Substitutions in a minibinder directed at an EfeO-type cupredoxin-like protein

The target is an EfeO-type cupredoxin-like domain-containing protein from Alphaproteobacteria, and the sequence shown may be one domain of it. The site consists mainly of loops presenting methionine, proline and several polar side chains, along with strand-borne arginines.

Target sequence: MEDRPVKTLASMLALTATLVTAQGAMAQAAEPTVVMSSMSYGKIPSGLKVGDTVTWINRDSVPHTVTARDHSFDLRVAPGQTVKMPLRKAGVFPFFCTYHTMMRGTLTVAPQ

Starting binder sequence: DYYYELKRFLHRQKREIERELEKLDEDSELAKELRKILLLVSRLIYMAENYSKFESREEFKRRYRRIKRSFFKKNKDSKIIQAFREALQ

Predicted starting complex, target first:
Amino acid sequence: MEDRPVKTLASMLALTATLVTAQGAMAQAAEPTVVMSSMSYGKIPSGLKVGDTVTWINRDSVPHTVTARDHSFDLRVAPGQTVKMPLRKAGVFPFFCTYHTMMRGTLTVAPQ
Amino acid sequence: DYYYELKRFLHRQKREIERELEKLDEDSELAKELRKILLLVSRLIYMAENYSKFESREEFKRRYRRIKRSFFKKNKDSKIIQAFREALQ
């Protein structure tokens, strides 16, 4: 007597395997995020590679920029704004704030 | 012009703070305290740059004073920050 529970269990196992694979892909590390506060960029993410997107959040009450020294990127982030920046080139990119030149950081981006 | 002179004064304070920060380790206690002051001065500059968003000069002046007063009250136990109070008059 083949019961529907056995066939349903096999279907659930296949669905579970699919969900685990999808959950595994969705369980990738949180997007790299830089929180600007107290006139500082704070901790700069490591392990970046081409194709990643860096999220910039300004928690100061003044605008900041994220300006590469070679000018390959130049973002203005208003007070309270969040800006996303895709990484398109590998390299080492020193950057600073044009309003507050003591605010400095470096992005290191590996090839894809 | 009131706002021009105010911005000129605040930018002078900003440059002095930045000059001192250049000499310090980023993680030193003095550098952390100076960055708090720099944020205050930068906020006041930003307000002055956007003075037209206030209904009147009187409204601007009230908010300017309130922000300074609140900052120094919040930092009443910091000898470094309190010493800056005189320079910001």
């Amino acid at each position: 007597m083949e019961d529907r529970p056995v066939k349903t269990l096999a279907s659930m196992l296949a669905l579970t395997a699919t969900l685990v694979t999808a959950q595994g892909a969705m369980a990738q590390a949180a997007e790299p995020t830089v929180v600007m506060s107290s006139m500082s960029y704070g901790k700069i993410p490591s392990g970046l590679k081409v194709g990643d997107t860096v999220t910039w959040i300004n928690r100061d009450s003044v605008p900041h920029t994220v300006t590469a020294r070679d000018h390959s990127f130049d973002l203005r982030v208003a007070p309270g704004q969040t800006v996303k920046m895709p990484l398109r080139k590998a390299g080492v990119f020193p950057f600073f704030c044009t309003y507050h030149t003591m605010m400095r950081g470096t992005l290191t981006v590996a090839p894809q | 012009d009131y706002y021009y002179e105010l911005k000129r004064f605040l930018h002078r304070q900003k440059r002095e703070i930045e000059r001192e920060l250049e000499k310090l380790d980023e993680d030193s206690e003095l550098a952390k305290e100076l960055r708090k002051i720099l944020l205050l001065v930068s906020r006041l500059i930003y307000m002055a740059e956007n003075y037209s968003k206030f209904e009147s000069r009187e409204e601007f002046k009230r908010r300017y004073r309130r922000i300074k007063r609140s900052f120094f009250k919040k930092n009443k136990d910091s000898k470094i920050i309190q010493a800056f109070r005189e320079a910001l008059q």

The structures and binding outcomes described here are all computed predictions, not measurements.

The starting binder, an 89-residue helical protein, meets the target with two helices. On helix 1, Lys14 hydrogen-bonds to the backbone of target Tyr99, and Glu22 forms a salt bridge with target Arg104. On helix 2, Arg35, Leu38 and Leu39 gather around target Met39, while Ser42, Arg43 and Tyr46 lie along target residues Ser61 to Pro63. Substitutions always refer to the binder. Each candidate is made from the running best, initially the starting design, and its substitutions are kept only where stated.

1. Y2F removes the hydroxyl from Tyr2, a loop residue with no persistent target contact. Given Y2F, the variant is expected to roughly equal the running best in binding the target. Phe2 likewise makes no lasting contact, which probably explains why the hydroxyl matters little.

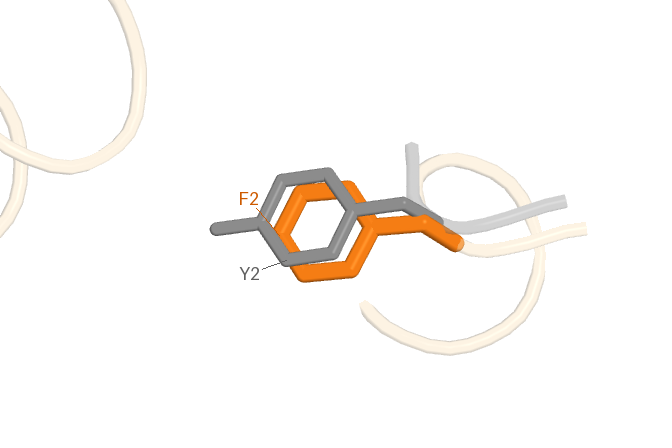
Y2F is shown with the old side chain in gray and the new in orange; target residues, blue in other close-ups, are too distant to be drawn. Only one of the repeated predictions is pictured each time, with dashes for its possible hydrogen bonds; the text counts only contacts that most of the models share.

2. I17L alters a helix 1 residue with no stable target contact, and E26K reverses the charge of a loop residue that grazes target Met102. Following these substitutions, the binder is predicted to bind more tightly, and both are carried forward. Neither new side chain consistently reaches the target, so the contacts do not explain the gain or assign it to either change.

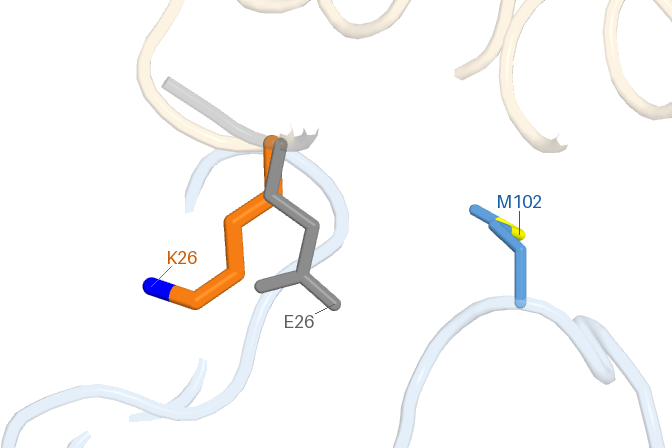
E26K is shown with target Met102.

3. L39Y, S42Q, R43Y and Y46M resurface helix 2. Leu39 lies against target Met39, Asp60 and Val62; Ser42 touches target Val62 and hydrogen-bonds to His100; Arg43 meets target Ser61; and Tyr46 covers target Pro63 and Pro79. For this variant, predicted affinity falls steeply relative to the running best. No reliable binding arrangement emerges. Larger side chains at 39 and 42 may crowd the interface, although the individual effects cannot be separated.

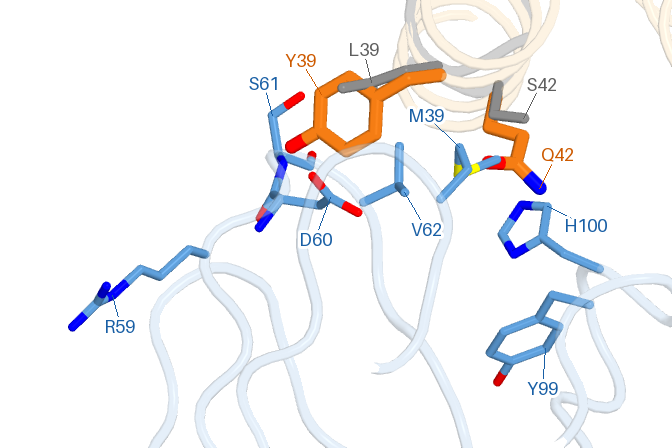
L39Y and S42Q are overlaid on the earlier pose, near target residues including Met39, Asp60, Val62 and His100.

4. S42H alone replaces the small helix 2 serine that sits against target Val62 and hydrogen-bonds to His100. The variant's affinity is estimated to be far lower than that of the running best. The binder cannot be placed with confidence, suggesting that an imidazole ring does not fit this space or cannot reproduce the serine's bond.

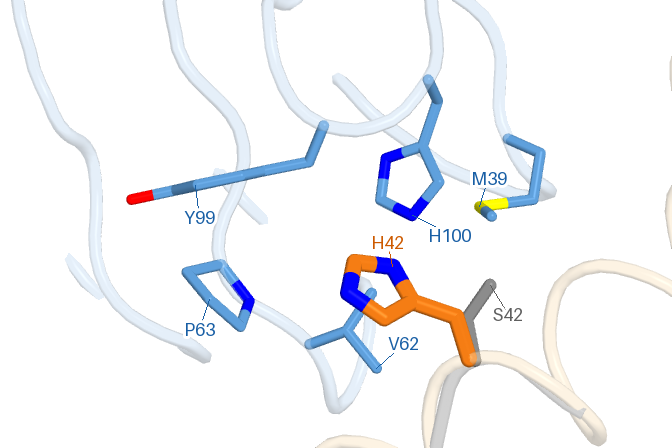
S42H is overlaid on the earlier pose, near target residues including Val62 and His100.

5. L21D and E22S change neighbors on helix 1, where Leu21 lightly touches target Met102 and Glu22 pairs with target Arg104. Given both, the variant is expected to fall short of the running best in binding. The binder shifts, Asp21 only brushes Met102, and Ser22 holds no contact. The lost salt bridge and a carboxylate beside a nonpolar methionine are both plausible causes.

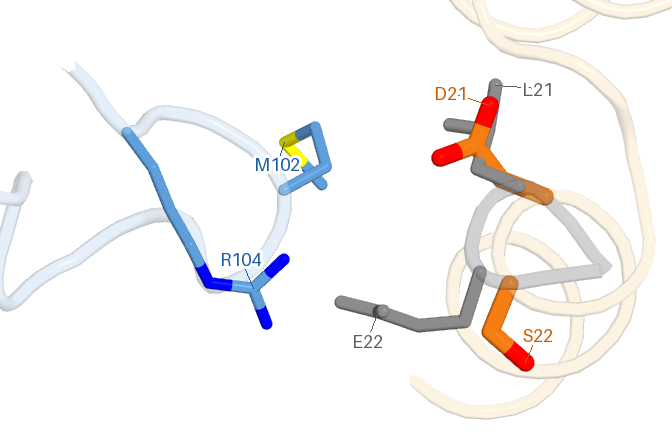
E22S and L21D are shown with target Met102 and Arg104.

6. K14Q, E18F and L21R alter helix 1, and L38V alters helix 2. Lys14 bonds to the target Tyr99 backbone, Glu18 skims target Tyr99 through Met102, Leu21 grazes Met102, and Leu38 rests on both target Met39 and Met102. Following these substitutions, the binder is predicted to bind much less tightly. It has no dependable pose, perhaps because the backbone bond and the packing around the methionines are disturbed together.

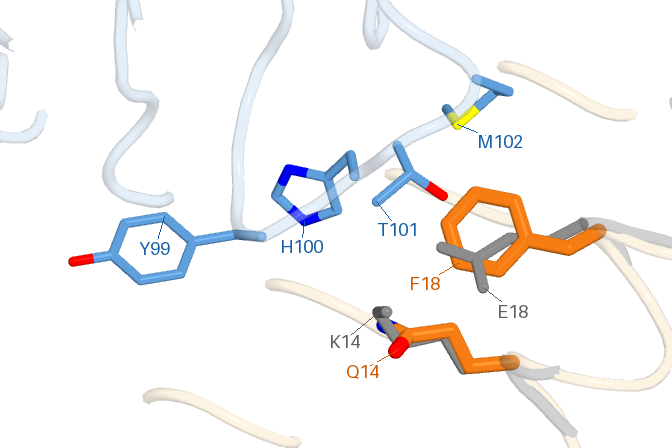
E18F and K14Q are overlaid on the earlier pose beside target Tyr99, His100, Thr101 and Met102.

7. E18K, L21I, E22R and Y46I replace two residues at the edge of target Met102, the partner of target Arg104, and the ring over target Pro63 and Pro79. For this variant, modelled affinity drops sharply. Its placement is uncertain. Arg22 would put like charge opposite Arg104, a possible liability, though the other substitutions may also contribute.

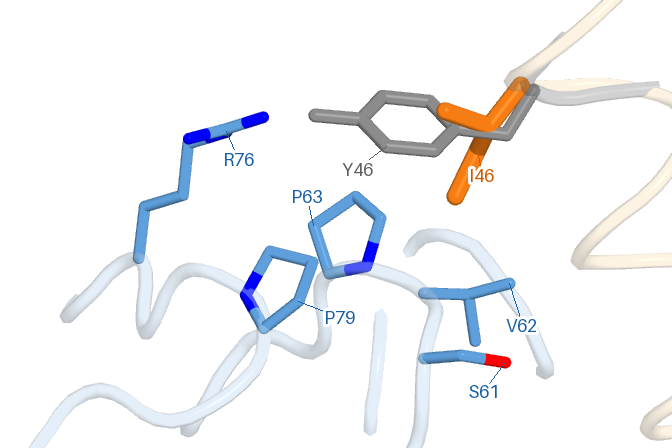
Y46I is overlaid on the earlier pose, near target residues including Pro63, Arg76 and Pro79.

8. K7L, K14E and L21I on helix 1 accompany K32E on helix 2. Lys7 and Lys32 have no regular target partner, whereas Lys14 bonds to the target Tyr99 backbone and Leu21 grazes target Met102. The variant's affinity is estimated to be lower than that of the running best. Ile21 now nestles against Met102, but Glu14 only brushes Tyr99 and His100, and positions 7 and 32 remain unengaged. A carboxylate cannot donate a hydrogen bond as lysine does, which may outweigh the added packing.

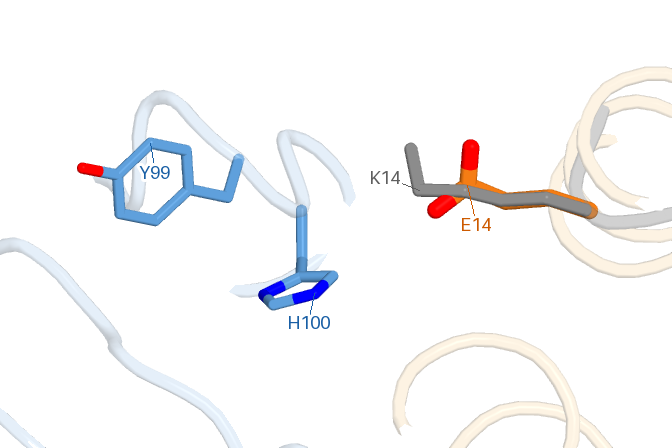
K14E is shown with target Tyr99 and His100.

9. L21E puts a charge on helix 1 where leucine makes marginal contact with target Met102. Given L21E, the variant is expected to fall far short of the running best in binding. Glu21 lies against Met102, but binder Leu38 loses its contacts with both target Met39 and Met102. The carboxylate appears to disrupt a nonpolar cluster, so a new contact need not be a favorable one.

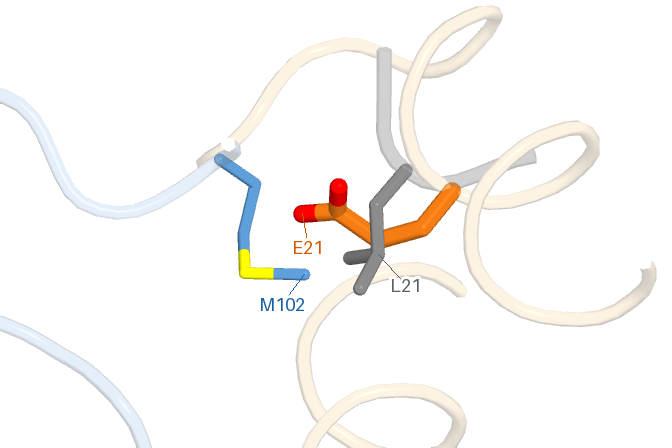
L21E is shown with target Met102.

10. E22Q neutralizes the helix 1 partner of target Arg104, and R35L replaces a helix 2 arginine lying against target Met39. Following this pair, the binder is predicted to bind far more weakly. Gln22 scarcely reaches Arg104, Leu35 contacts target Met102 instead of Met39, and binder Arg43 loses its packing with target Ser61. As in candidate 5, loss of the salt bridge is a likely contributor, but it is not tested alone.

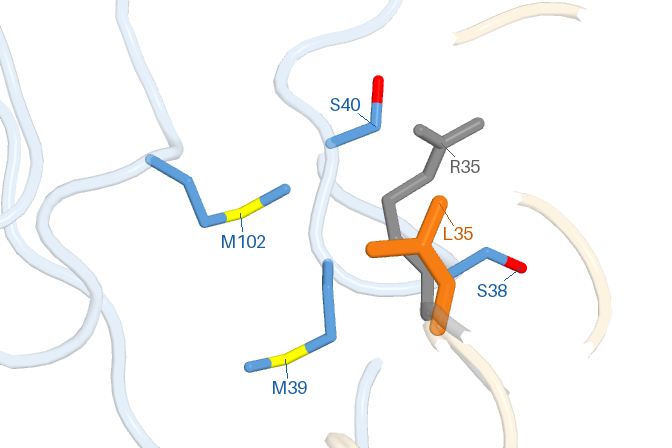
R35L is shown with target Ser38, Met39, Ser40 and Met102.

11. E18S shortens the helix 1 glutamate that skims target Tyr99 through Met102. For the E18S variant, predicted affinity stays about level with the running best. Ser18 just reaches Met102, binder Glu22 gains contact with that methionine, and binder Arg43 no longer rests on target Ser61. The glutamate's glancing contacts seem to offer little net benefit.

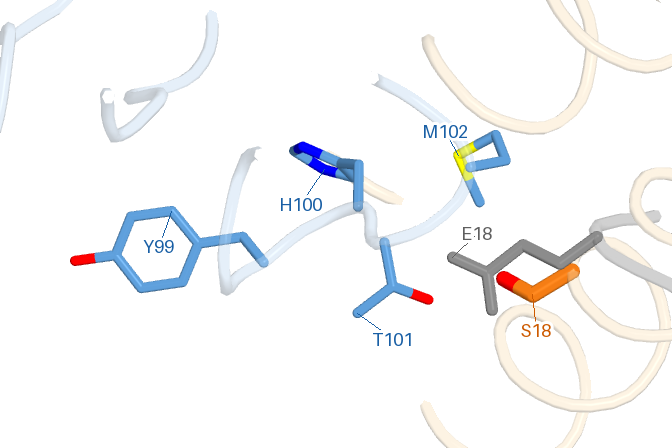
E18S is shown with target Tyr99, His100, Thr101 and Met102.

12. E18Q exchanges the same glutamate, loosely touching target Tyr99 through Met102, for a neutral amide of similar size. The variant's affinity is estimated to be higher than that of the running best, and E18Q is carried forward. Gln18 and binder Glu22 both settle against Met102, while binder Arg43 loosens from target Ser61. Since serine gives no gain, the advantage probably comes from removing the charge while keeping enough length to pack.

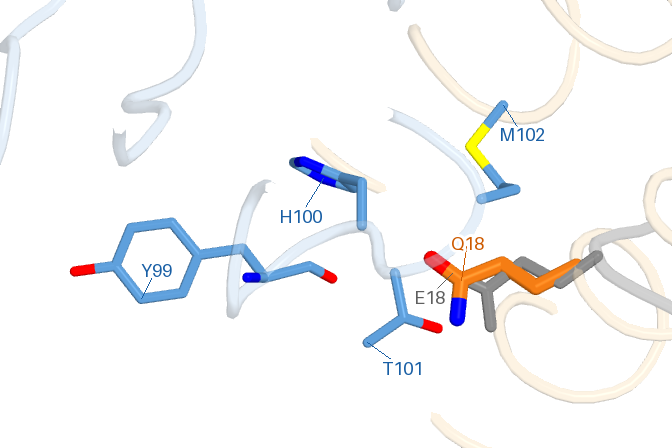
E18Q is shown with target Tyr99, His100, Thr101 and Met102.

13. S42N and R43I alter helix 2, where Ser42 engages target Val62 and His100 and Arg43 now only grazes target Ser61 and Val62. Given these substitutions, the variant is expected to bind far less well than the running best. No convincing pose is found. Together with S42H, this suggests little tolerance for a larger residue at 42, although Ile43 may share responsibility.

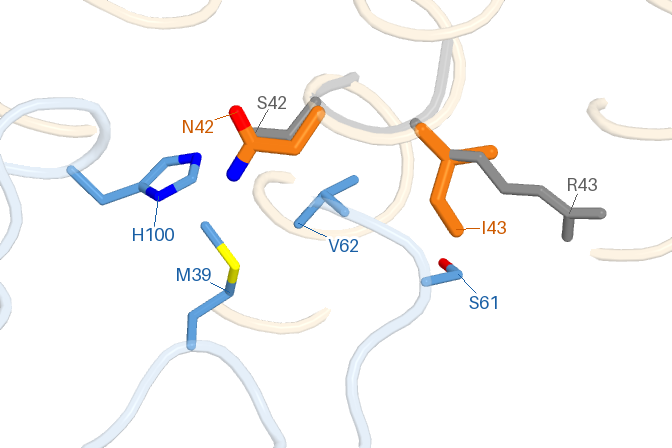
S42N and R43I are overlaid on the earlier pose beside target Met39, Ser61, Val62 and His100.

14. E59D shortens a helix 3 glutamate that has no sustained target contact. Following E59D, the binder is predicted to bind about as tightly as the running best. Asp59 keeps the charge and also stays out of the interface, consistent with a neutral change.

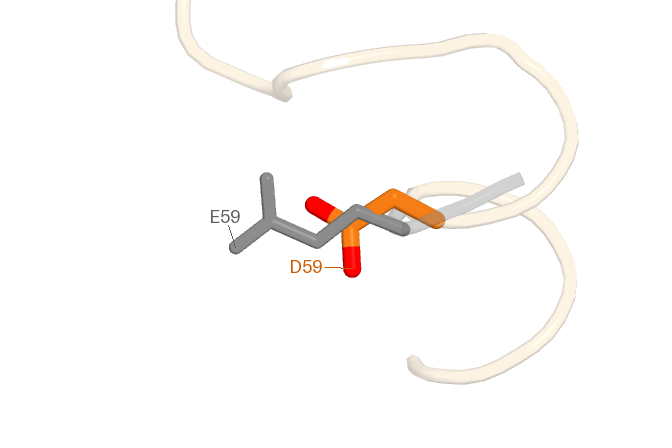
E59D is shown, with no target residue near enough to draw.

15. Q18E, R35L, S42G and Y46E span both contact helices. Gln18 touches target Met102, Arg35 both target methionines, Ser42 target Val62 and His100, and Tyr46 the two target prolines. For this variant, computed affinity falls greatly. The complex is poorly defined. Glycine lacks the hydroxyl that bonds to His100, and glutamate is a poor match for nonpolar proline rings, so several losses may combine.

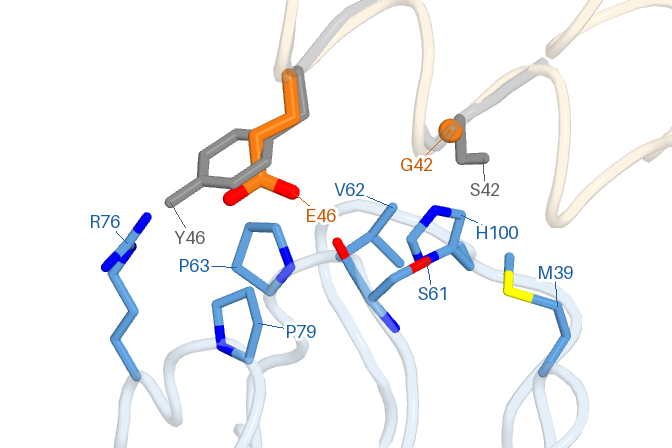
Y46E and S42G are overlaid on the earlier pose, near target residues including Val62, Pro63, Pro79 and His100.

16. R35P, L38Q, L39V and Y46R all fall on helix 2. Arg35 and Leu38 contact target Met39 and Met102, Leu39 meets target Met39, Asp60 and Val62, and Tyr46 covers target Pro63 and Pro79. The variant's affinity is estimated to be far below that of the running best. No trustworthy arrangement results. Proline may distort the helix, while the other substitutions reduce its nonpolar face.

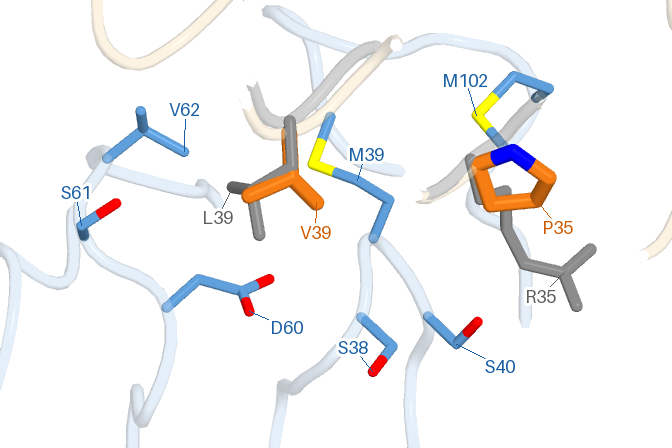
L39V and R35P are overlaid on the earlier pose, near target residues including Met39, Asp60, Val62 and Met102.

17. Q18E restores the charge where Gln18 lies against target Met102, and R43A truncates the arginine that brushes target Ser61 and Val62. Given this pair, the variant is expected to fall short of the running best in binding. The binder moves, Glu18 merely skims target Tyr99 through Met102, and Ala43 keeps only faint contacts. Reversal of the gain in candidate 12 could account for this, though an effect of alanine is not excluded.

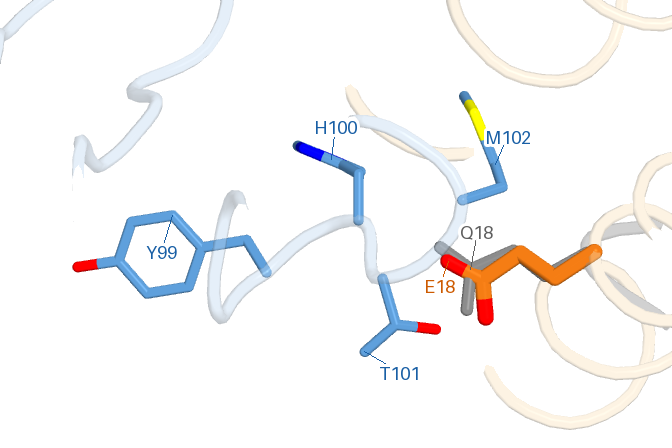
Q18E is shown with target Tyr99, His100, Thr101 and Met102.

18. R43T and A48I on helix 2 are combined with Y51P in a loop and E86K on helix 4. Arg43 grazes target Ser61 and Val62, and the other three have no consistent target contact. Following these substitutions, the binder is predicted to bind more tightly, and all four are kept. Thr43 hydrogen-bonds to Ser61, binder Leu39 and Ser42 lose their packing with Val62, and the other new residues remain outside the interface. A short hydroxyl side chain plausibly suits the target serine, but the gain cannot be assigned to R43T alone.

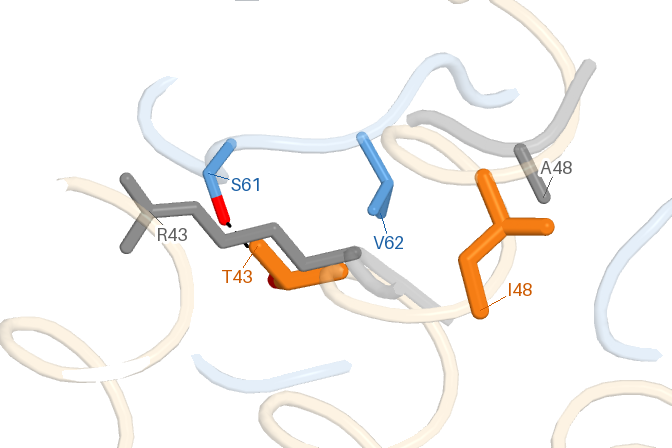
R43T and A48I are shown with target Ser61 and Val62.

Candidate 18 is the best design overall, carrying I17L, E18Q, E26K, R43T, A48I, Y51P and E86K. Its interface is modelled with confidence, and its predicted binding is far better than that of the starting design.

Final binder sequence: DYYYELKRFLHRQKRELQRELEKLDKDSELAKELRKILLLVSTLIYMIENPSKFESREEFKRRYRRIKRSFFKKNKDSKIIQAFRKALQ

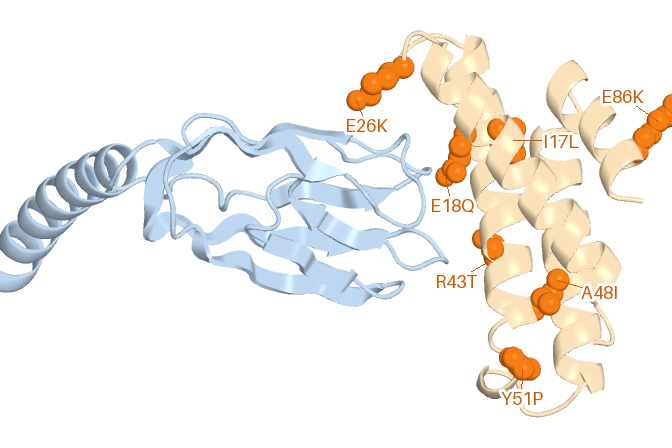
The final complex is shown with the target in pale blue, the binder in pale orange and side chains that differ from the start as orange spheres.

The predictions favor a binder that covers target Met39 and Met102 with nonpolar surface and places specific polar contacts around them. Binder Leu21, Leu38 and Leu39, with the long side chain of Arg35, supply that cover, and neutral glutamine suits position 18 better than glutamate or serine. The polar contacts call for a donor such as Lys14 for the target Tyr99 backbone, an acid at 22 for target Arg104, a small serine at 42 for target His100, and possibly threonine at 43 for target Ser61. An aromatic ring at 46 covers target Pro63 and Pro79. The clearest things to avoid, each tested alone, are glutamate at 21 and the bulk of histidine at 42. Combined substitutions also argue, less directly, against removing or reversing the charges at 14 and 22, replacing Tyr46, or putting proline within the contact stretch of helix 2.